# Mutations in a nanobody against a LuxR family regulator: effects on the modelled interface

## The site and the starting design

The most distinctive residue of this site is a phenylalanine, set on a helix among mostly polar and charged neighbours. The target was a LuxR family transcriptional regulator from *Mesorhizobium*, possibly only one domain of it; proteins of this family typically bind DNA through a helix-turn-helix domain. Every structure and every binding effect reported here was computed, not measured, so whether any of these designs binds is unknown.

Target sequence: MAGLALTERLMTLTAPPPTATVRLTARERDSLALVAEGKTDWEISVILGIAEATVRFHVDNARRMLGAVNRAQAVARLVNQRLI

The binder was a nanobody. Numbering runs sequentially along each chain and follows no antibody scheme.

Starting binder sequence: DVQLVESGGGLVQAGGSLRVSCAASGRTVSDLTVGWFRQAPGKEREFVAAIKWSGGSTYYADSVKGRFTISRDSAKNTVYLQMNSLKPEDTAVYYCAATDANFPGEVSDEDNYRYWGQGTQVTVSS

The predicted pose of the binder on its target:
Amino acid sequence: MAGLALTERLMTLTAPPPTATVRLTARERDSLALVAEGKTDWEISVILGIAEATVRFHVDNARRMLGAVNRAQAVARLVNQRLI
Amino acid sequence: DVQLVESGGGLVQAGGSLRVSCAASGRTVSDLTVGWFRQAPGKEREFVAAIKWSGGSTYYADSVKGRFTISRDSAKNTVYLQMNSLKPEDTAVYYCAATDANFPGEVSDEDNYRYWGQGTQVTVSS
């Protein structure tokens, strides 16, 4: 087991491969970014000028597109994609 | 993933007709809401028409109602925009866009659309 194979195993365990083609709509990205700033769904609805139920739909879609199980993980993955 | 390719643009005289097409790959159009937007030089992009596959509902901007018809062909994975009675004001780059079919937001809001084509030029001469 060369050091290369161990390195690949450690990288798999510590950093999932980036999703090269994740596409968020502008509303999805803006909504999740505002969640990351600590805004409630109602506050986001006022900022974006859309219904609160529509905000929840955008955040949930963004979560699914990022492969996240909850909002906190979705925010973390959004941030990690921008750092890489 | 979904890729959208527009075709059928060109030069046409006022009063004429043209059909533009949006071919989708990666998913059937039945899973999508497909919309057409257009951008004239120096103007903001504006909504033209959309079709929701679920129920087959169609939507049109007031400026094109009665002149433009949006339709779909699931066998070819393609959405069409038939443009009749064309006016010089219809001159623009026409963009195809798509988003999830079950999205409850407004089909006229371009910020709800996930996938975008590169556009096809339509020029209407007087």

The phenylalanine is F57 of the target. Its helical neighbours include T54, H58, N61 and M65, while R23, L24 and T25 form a loop leading into a second helix with A26, R27 and E28.

In the starting model, CDR3 of the binder made most of the contacts. Binder R114 formed a salt bridge with E28, hydrogen-bonded to the backbone of R23, and packed against R23, T25 and M65. D109 formed a salt bridge with R27. D111 packed on A26 and R27 and shared a backbone-to-backbone hydrogen bond with R27. P104 lay against F57 and Y115 against R23. Outside CDR3, framework residue D1 formed a salt bridge with R23. This design was the first incumbent.

## D111W+R114Q

Placed in the incumbent, D111W+R114Q was predicted to be strongly unfavorable to binding. Both positions are in CDR3, where D111 had contacted A26 and R27, and R114 had contacted R23, T25, M65 and E28. The mutant could not be placed reliably on the target. One likely factor was that glutamine, being uncharged, could not replace the salt bridge to E28. The incumbent was retained.

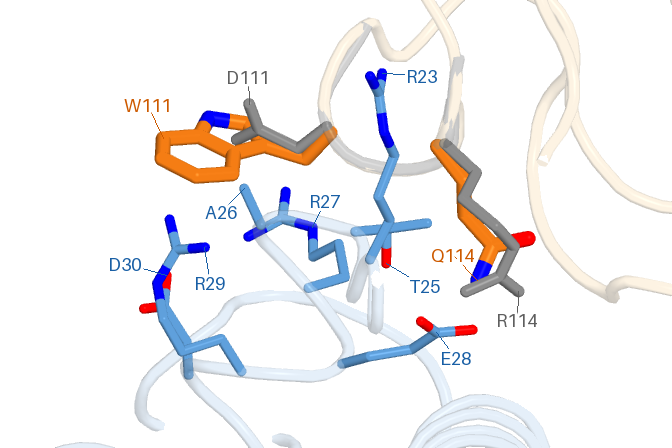
Close-up of D111W and R114Q near target residues R23, A26, R27 and E28, with the old side chains gray, the new ones orange and the target blue; the mutant is laid onto the earlier design's pose. Each close-up shows one of several predicted models, with close polar atoms joined by dashes; the description keeps to bonds found in a majority of the models.

## D111N

For D111N, predicted binding was about the same as the incumbent's. Asparagine still packed on A26 and R27, and its backbone hydrogen-bonded to both. The side-chain charge at this position therefore seemed to matter little, probably because the backbone supplied the hydrogen bonding. The incumbent was retained.

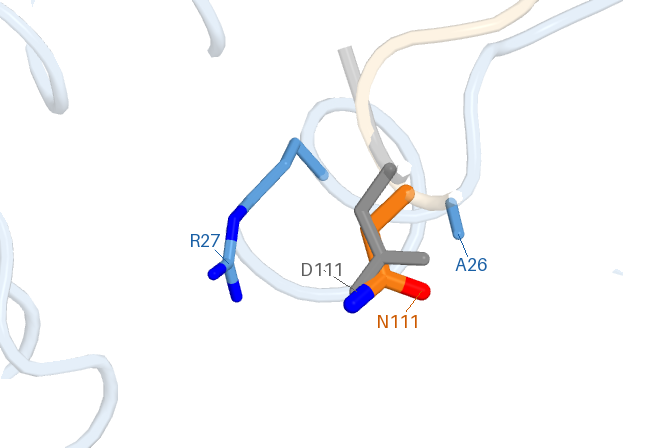
Close-up of D111N beside target residues A26 and R27.

## N112S

With N112S, predicted binding went up. This CDR3 residue made only light contact with T25, R27 and H58, both as asparagine and as serine. The change appeared elsewhere: binder D100 gained a hydrogen bond to N61, although it also came close to E28, which carries the same charge. The new hydrogen bond may have helped. N112S was carried forward.

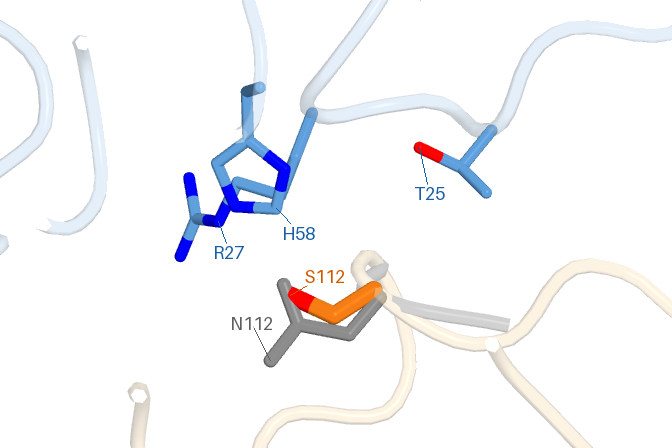
Close-up of N112S with target residues T25, R27 and H58.

## D31T+L32Y+V34I+E106V

The incumbent was changed by D31T+L32Y+V34I+E106V, and the expected consequence for binding was enhancement. The three CDR1 positions, 31, 32 and 34, had no steady target contact before or after. In CDR3, E106 had none either, whereas V106 lightly touched T54, F57 and H58. A101 now packed on F57, but D100 lost its hydrogen bond to N61, F103 its packing on H58, and P104 its packing on F57. An apolar valine probably suited the surface around F57 better than a charged glutamate, though the four mutations were not separated. All four were carried forward.

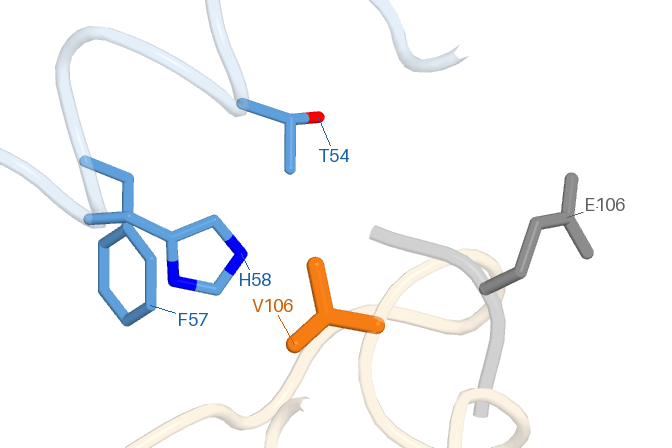
Close-up of E106V with target residues T54, F57 and H58.

## F103L+D111S

With F103L+D111S, the modelled affinity for the target fell. F103, in CDR3, had packed on F57; L103 only grazed T54. S111 kept the backbone hydrogen bonds to A26 and R27 but packed on R27 alone. Loss of the aromatic contact with F57 was a plausible cause, although the two mutations were tested together. The incumbent was retained.

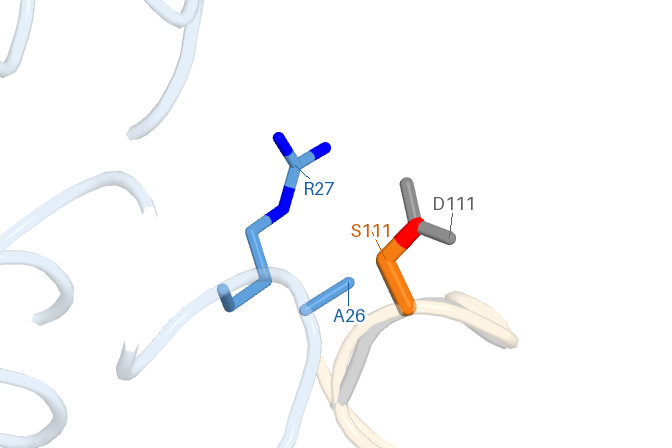
Close-up of D111S beside target residues A26 and R27.

## F103V+D109S+S112R+Y115F

Introducing F103V+D109S+S112R+Y115F was predicted to lower binding sharply. These CDR3 residues had packed on F57 (F103), formed a salt bridge with R27 (D109), lightly touched T25, R27 and H58 (S112), and packed on R23 (Y115). No trustworthy placement was obtained for the mutant. Serine cannot form the salt bridge that D109 made, which may have contributed. The incumbent was retained.

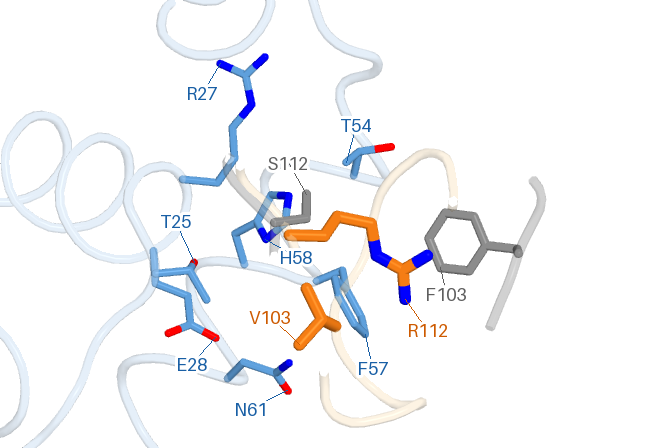
Close-up of F103V and S112R near target residues T25, R27, F57 and H58, with the mutant laid onto the earlier design's pose.

## D100G+D111R+Y113W+R114G

In the incumbent, D100G+D111R+Y113W+R114G was computed to be highly unfavorable to binding. All four positions are in CDR3. D100 had sat close to like-charged E28, D111 had contacted A26 and R27, Y113 had brushed T25, and R114 had held R23, T25, M65 and E28. The model gave no dependable pose for the mutant. Glycine has no side chain with which to replace the contacts of R114, a likely part of the loss. The incumbent was retained.

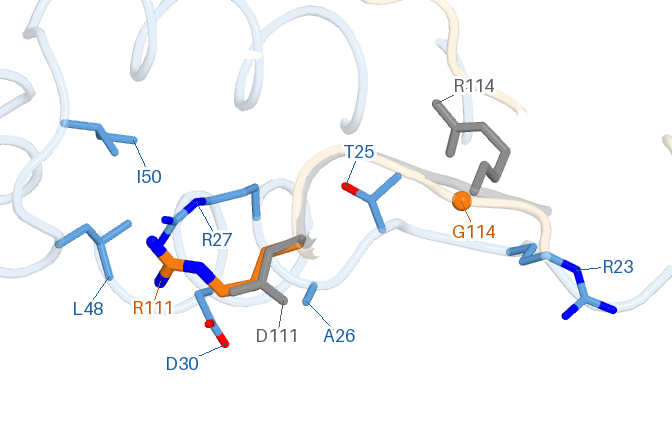
Close-up of R114G and D111R near target residues R23, T25, A26 and R27, with the mutant laid onto the earlier design's pose.

## D100E+Y113L

For D100E+Y113L, predicted binding deteriorated greatly relative to the incumbent. E100 lightly touched F57 and N61, and L113 brushed T25 much as Y113 had. F103 gained packing on T54, while Y115 lost its packing on R23. That last loss may have contributed, but the mutations were not separated. The incumbent was retained.

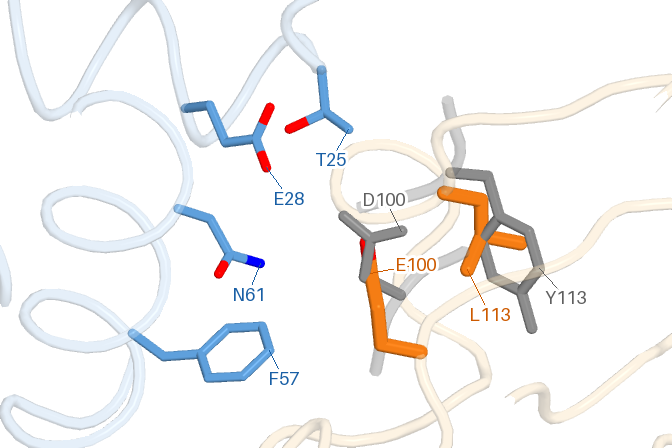
Close-up of D100E and Y113L with target residues T25, E28, F57 and N61.

## D100L+N102D

For D100L+N102D, predicted binding went up. D100 had placed a negative charge close to E28; L100 instead packed on N61. Residue 102, also in CDR3, had no steady target contact in either form. Removing the like-charge repulsion was a reasonable explanation, though N102D was present too. Both mutations were carried forward.

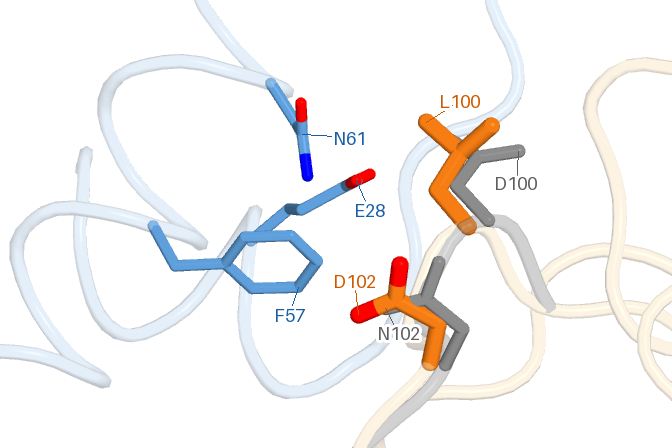
Close-up of D100L and N102D with target residues E28, F57 and N61.

## F103R+D109G+Y113R+Y115G

The incumbent was changed by F103R+D109G+Y113R+Y115G, and the expected consequence was severe impairment of binding. In this incumbent F103 only grazed T54 and Y113 only brushed T25, but D109 formed its salt bridge with R27 and Y115 packed on R23. The mutant had no reliable placement. Glycine could replace neither the charge of D109 nor the aromatic ring of Y115, a probable contribution. The incumbent was retained.

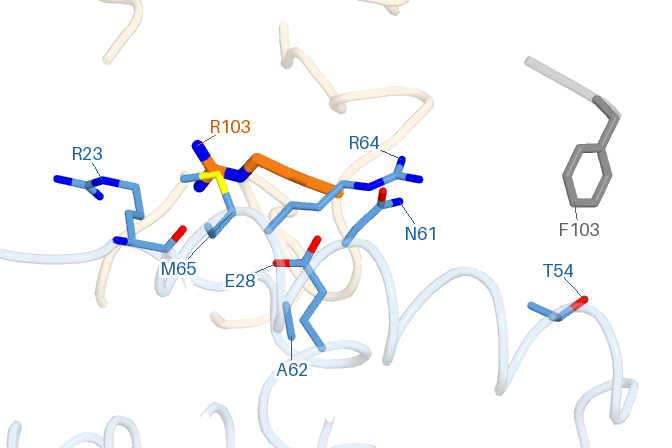
Close-up of F103R near target residues T54, N61, R64 and M65, with the mutant laid onto the earlier design's pose.

## S112T+Y113W

With S112T+Y113W, the modelled affinity fell. T112 packed on H58, where S112 had made only light contact with T25, R27 and H58. W113 brushed T25 as Y113 had. No listed contact was lost apart from the light ones of S112, so the contacts did not explain the decline. The incumbent was retained.

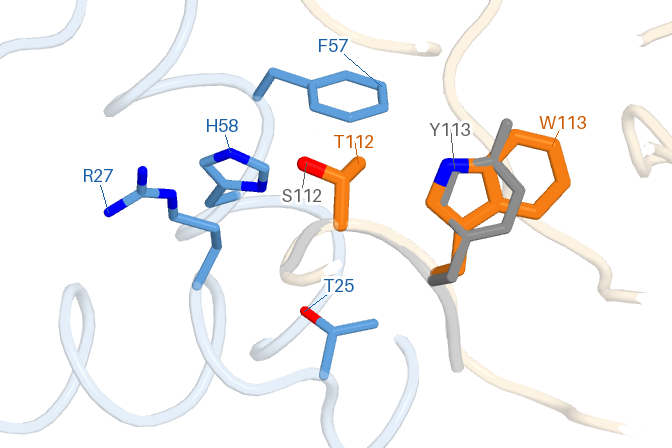
Close-up of S112T and Y113W with target residues T25, R27, F57 and H58.

## A101P+D111P

Introducing A101P+D111P was predicted to lower binding sharply. P101 only skimmed F57, on which A101 had packed. P111 kept its packing and backbone hydrogen bond with R27 but lost both with A26, and Y115 no longer packed on R23. New packing of L100 and P104 on F57, and a hydrogen bond from S112 to H58, did not compensate. Proline's restricted backbone hydrogen bonding may have been part of the cause. The incumbent was retained.

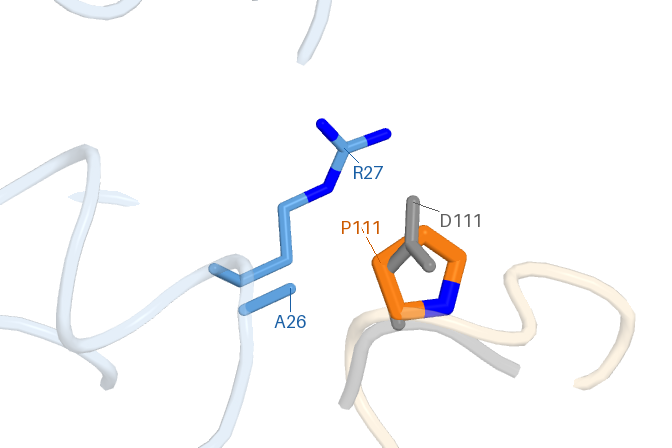
Close-up of D111P beside target residues A26 and R27.

## R114D

In the incumbent, R114D was predicted to be strongly unfavorable to binding. R114 had formed a salt bridge with E28, hydrogen-bonded to the R23 backbone, and packed on R23, T25 and M65. D114 had no dependable pose. Aspartate reverses the charge and would be expected to repel E28. As a single mutation, this result could be assigned to position 114 itself. The incumbent was retained.

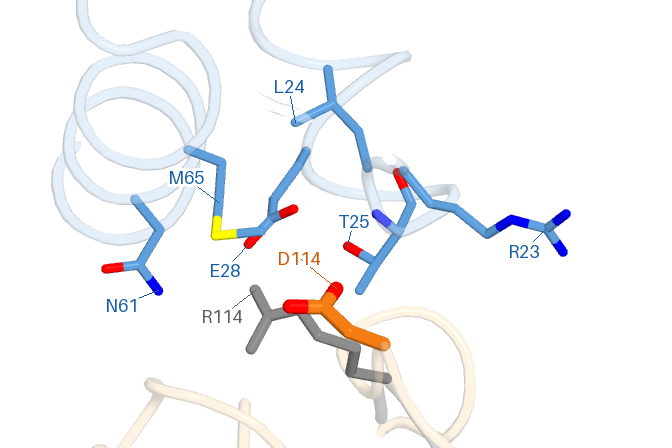
Close-up of R114D with target residues R23, T25, E28 and M65.

## L100V+A101F

For L100V+A101F, predicted binding deteriorated greatly relative to the incumbent. V100 only lightly touched N61, on which L100 had packed. F101 packed on both F57 and H58, more than A101 had managed. The smaller valine may have cost useful apolar contact, but the added aromatic packing clearly brought no predicted benefit. The incumbent was retained.

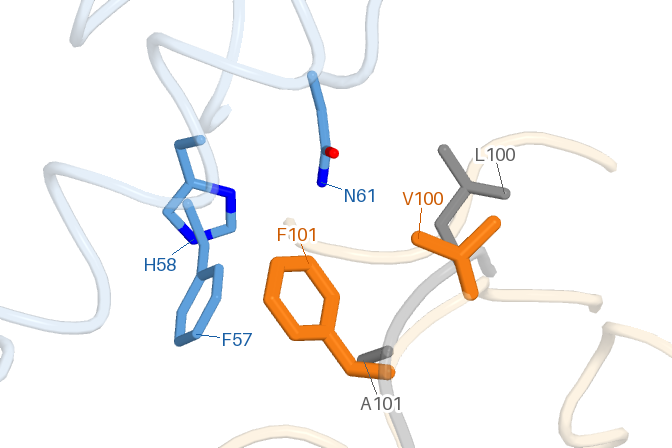
Close-up of A101F and L100V with target residues F57, H58 and N61.

## L100M+D111L+Y113F+R114L

For L100M+D111L+Y113F+R114L, predicted binding went down steeply, and the pose shifted. L111 and F113 kept the contacts of the residues they replaced. M100 lightly touched N61, R64 and M65 instead of packing on N61. L114 packed on R23 and T25 but lost the salt bridge to E28, the hydrogen bond to the R23 backbone and the packing on M65. Leucine's lack of charge at position 114 was a likely contributor. The incumbent was retained.

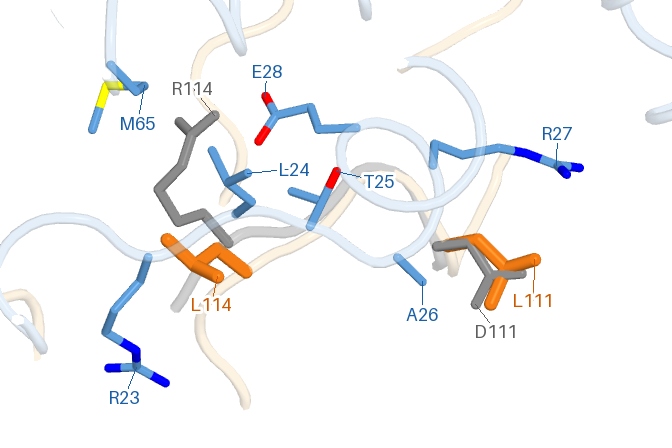
Close-up of R114L and D111L with target residues R23, T25, A26, R27 and E28.

## D109Y+R114D

The incumbent was changed by D109Y+R114D, and the expected consequence was severe impairment of binding. The two residues had formed salt bridges with R27 and E28 respectively, and the mutant could not be placed with confidence. Tyrosine has no negative charge to pair with R27, while D114 again put like charge toward E28. The incumbent was retained.

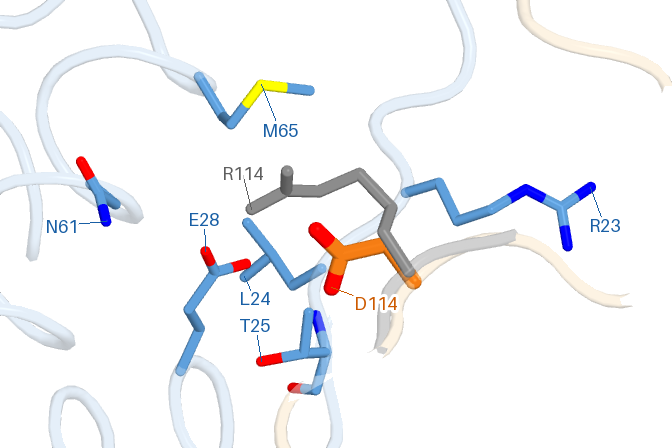
Close-up of R114D near target residues R23, T25, E28 and M65, with the mutant laid onto the earlier design's pose.

## F103S+S112M

With F103S+S112M, the modelled affinity fell sharply. F103 had only grazed T54, and S112 had lightly touched T25, R27 and H58. The mutant gave no reliable pose, and the loss of such light contacts did not explain so large a decline. The incumbent was retained.

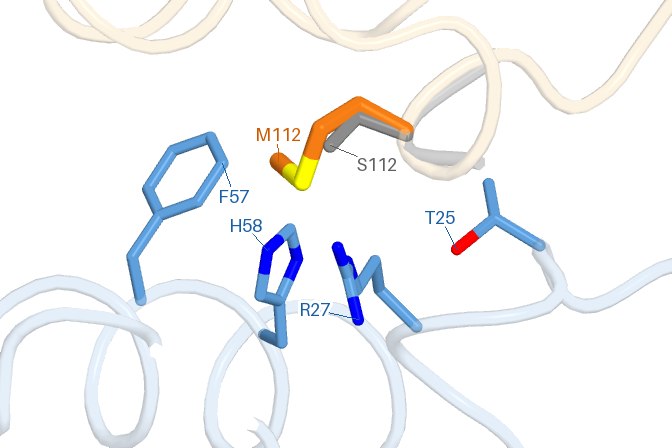
Close-up of S112M near target residues T25, R27, F57 and H58, with the mutant laid onto the earlier design's pose.

## L100V+D111M+S112E+Y113F

Introducing L100V+D111M+S112E+Y113F was predicted to lower binding sharply. E112 packed on R27 and hydrogen-bonded to H58, and P104 gained packing on T54 and F57. Against this, V100 lost the packing on N61 and only touched F57, A101 left F57, and M111 kept its packing but lost the backbone hydrogen bond to A26. F113 still brushed T25. The reduced apolar contact at position 100 may have contributed. The incumbent was retained.

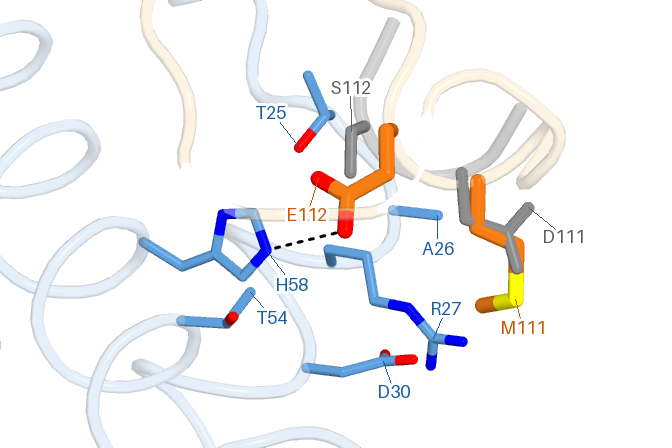
Close-up of D111M and S112E with target residues A26, R27, T54 and H58.

## S112N+Y113F

In the incumbent, S112N+Y113F was computed to be highly unfavorable to binding. S112 and Y113 had made only light contacts, with T25, R27 and H58 between them, and the mutant had no trustworthy pose. The contacts did not account for the size of the drop. The incumbent was retained.

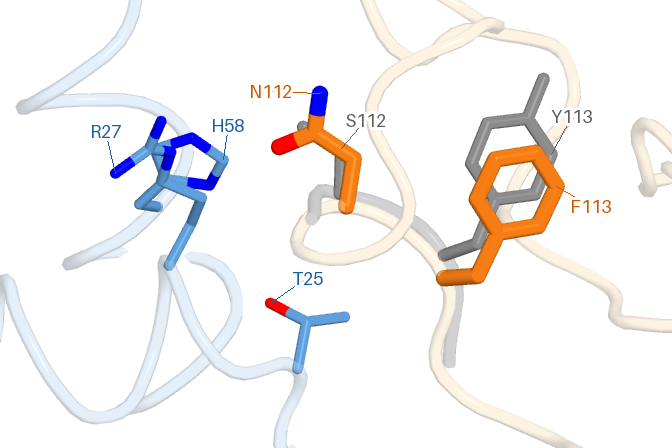
Close-up of S112N and Y113F with target residues T25, R27 and H58.

## The final design

The last incumbent was the best design overall, predicted to bind far better than the starting one. It carried D31T, L32Y, V34I, D100L, N102D, E106V and N112S, and its interface was modelled with confidence.

Final binder sequence: DVQLVESGGGLVQAGGSLRVSCAASGRTVSTYTIGWFRQAPGKEREFVAAIKWSGGSTYYADSVKGRFTISRDSAKNTVYLQMNSLKPEDTAVYYCAATLADFPGVVSDEDSYRYWGQGTQVTVSS

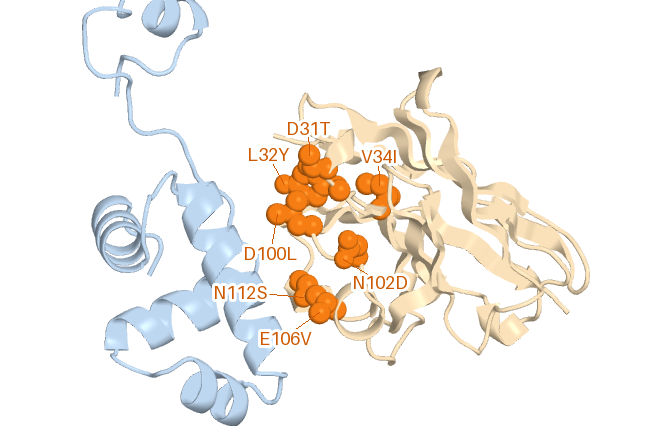
The whole final complex, with the target pale blue, the binder pale orange and the side chains that differ from the start shown as orange spheres.

## What this target wants from a binder

The predictions favored a CDR3 that pairs charges at the R23–E28 end of the site and offers modest apolar side chains to the helix bearing F57 and N61.

Position 114 had the clearest requirement: a long, positively charged arginine to meet E28 and the R23 backbone. Aspartate alone caused a large predicted loss, and glutamine, glycine and leucine fared no better in combinations. At 109, a negative charge facing R27 was favored; serine, glycine and tyrosine all appeared in much weaker mutants, though never alone. Y115 packed on R23, and both mutants that replaced it were far weaker, again with other mutations present.

Position 111 worked largely through its backbone, which bonded to A26 and R27. Asparagine was tolerated there, while proline is best avoided, with the caveat that it was tested only alongside A101P.

Near F57 and N61, the predictions favored leucine at 100 over an acid close to E28, small alanine at 101, and valine at 106, the last two with less certainty. Valine or methionine at 100 came only in weaker combinations. Phenylalanine remained the safest choice at 103, since every mutant that replaced it was weaker.

Serine at 112 was favored over asparagine in a single-mutation test, and larger residues there accompanied losses. Tyrosine at 113 was likewise best left alone. The contacts explained neither preference well, a reminder that added contact did not by itself bring stronger predicted binding.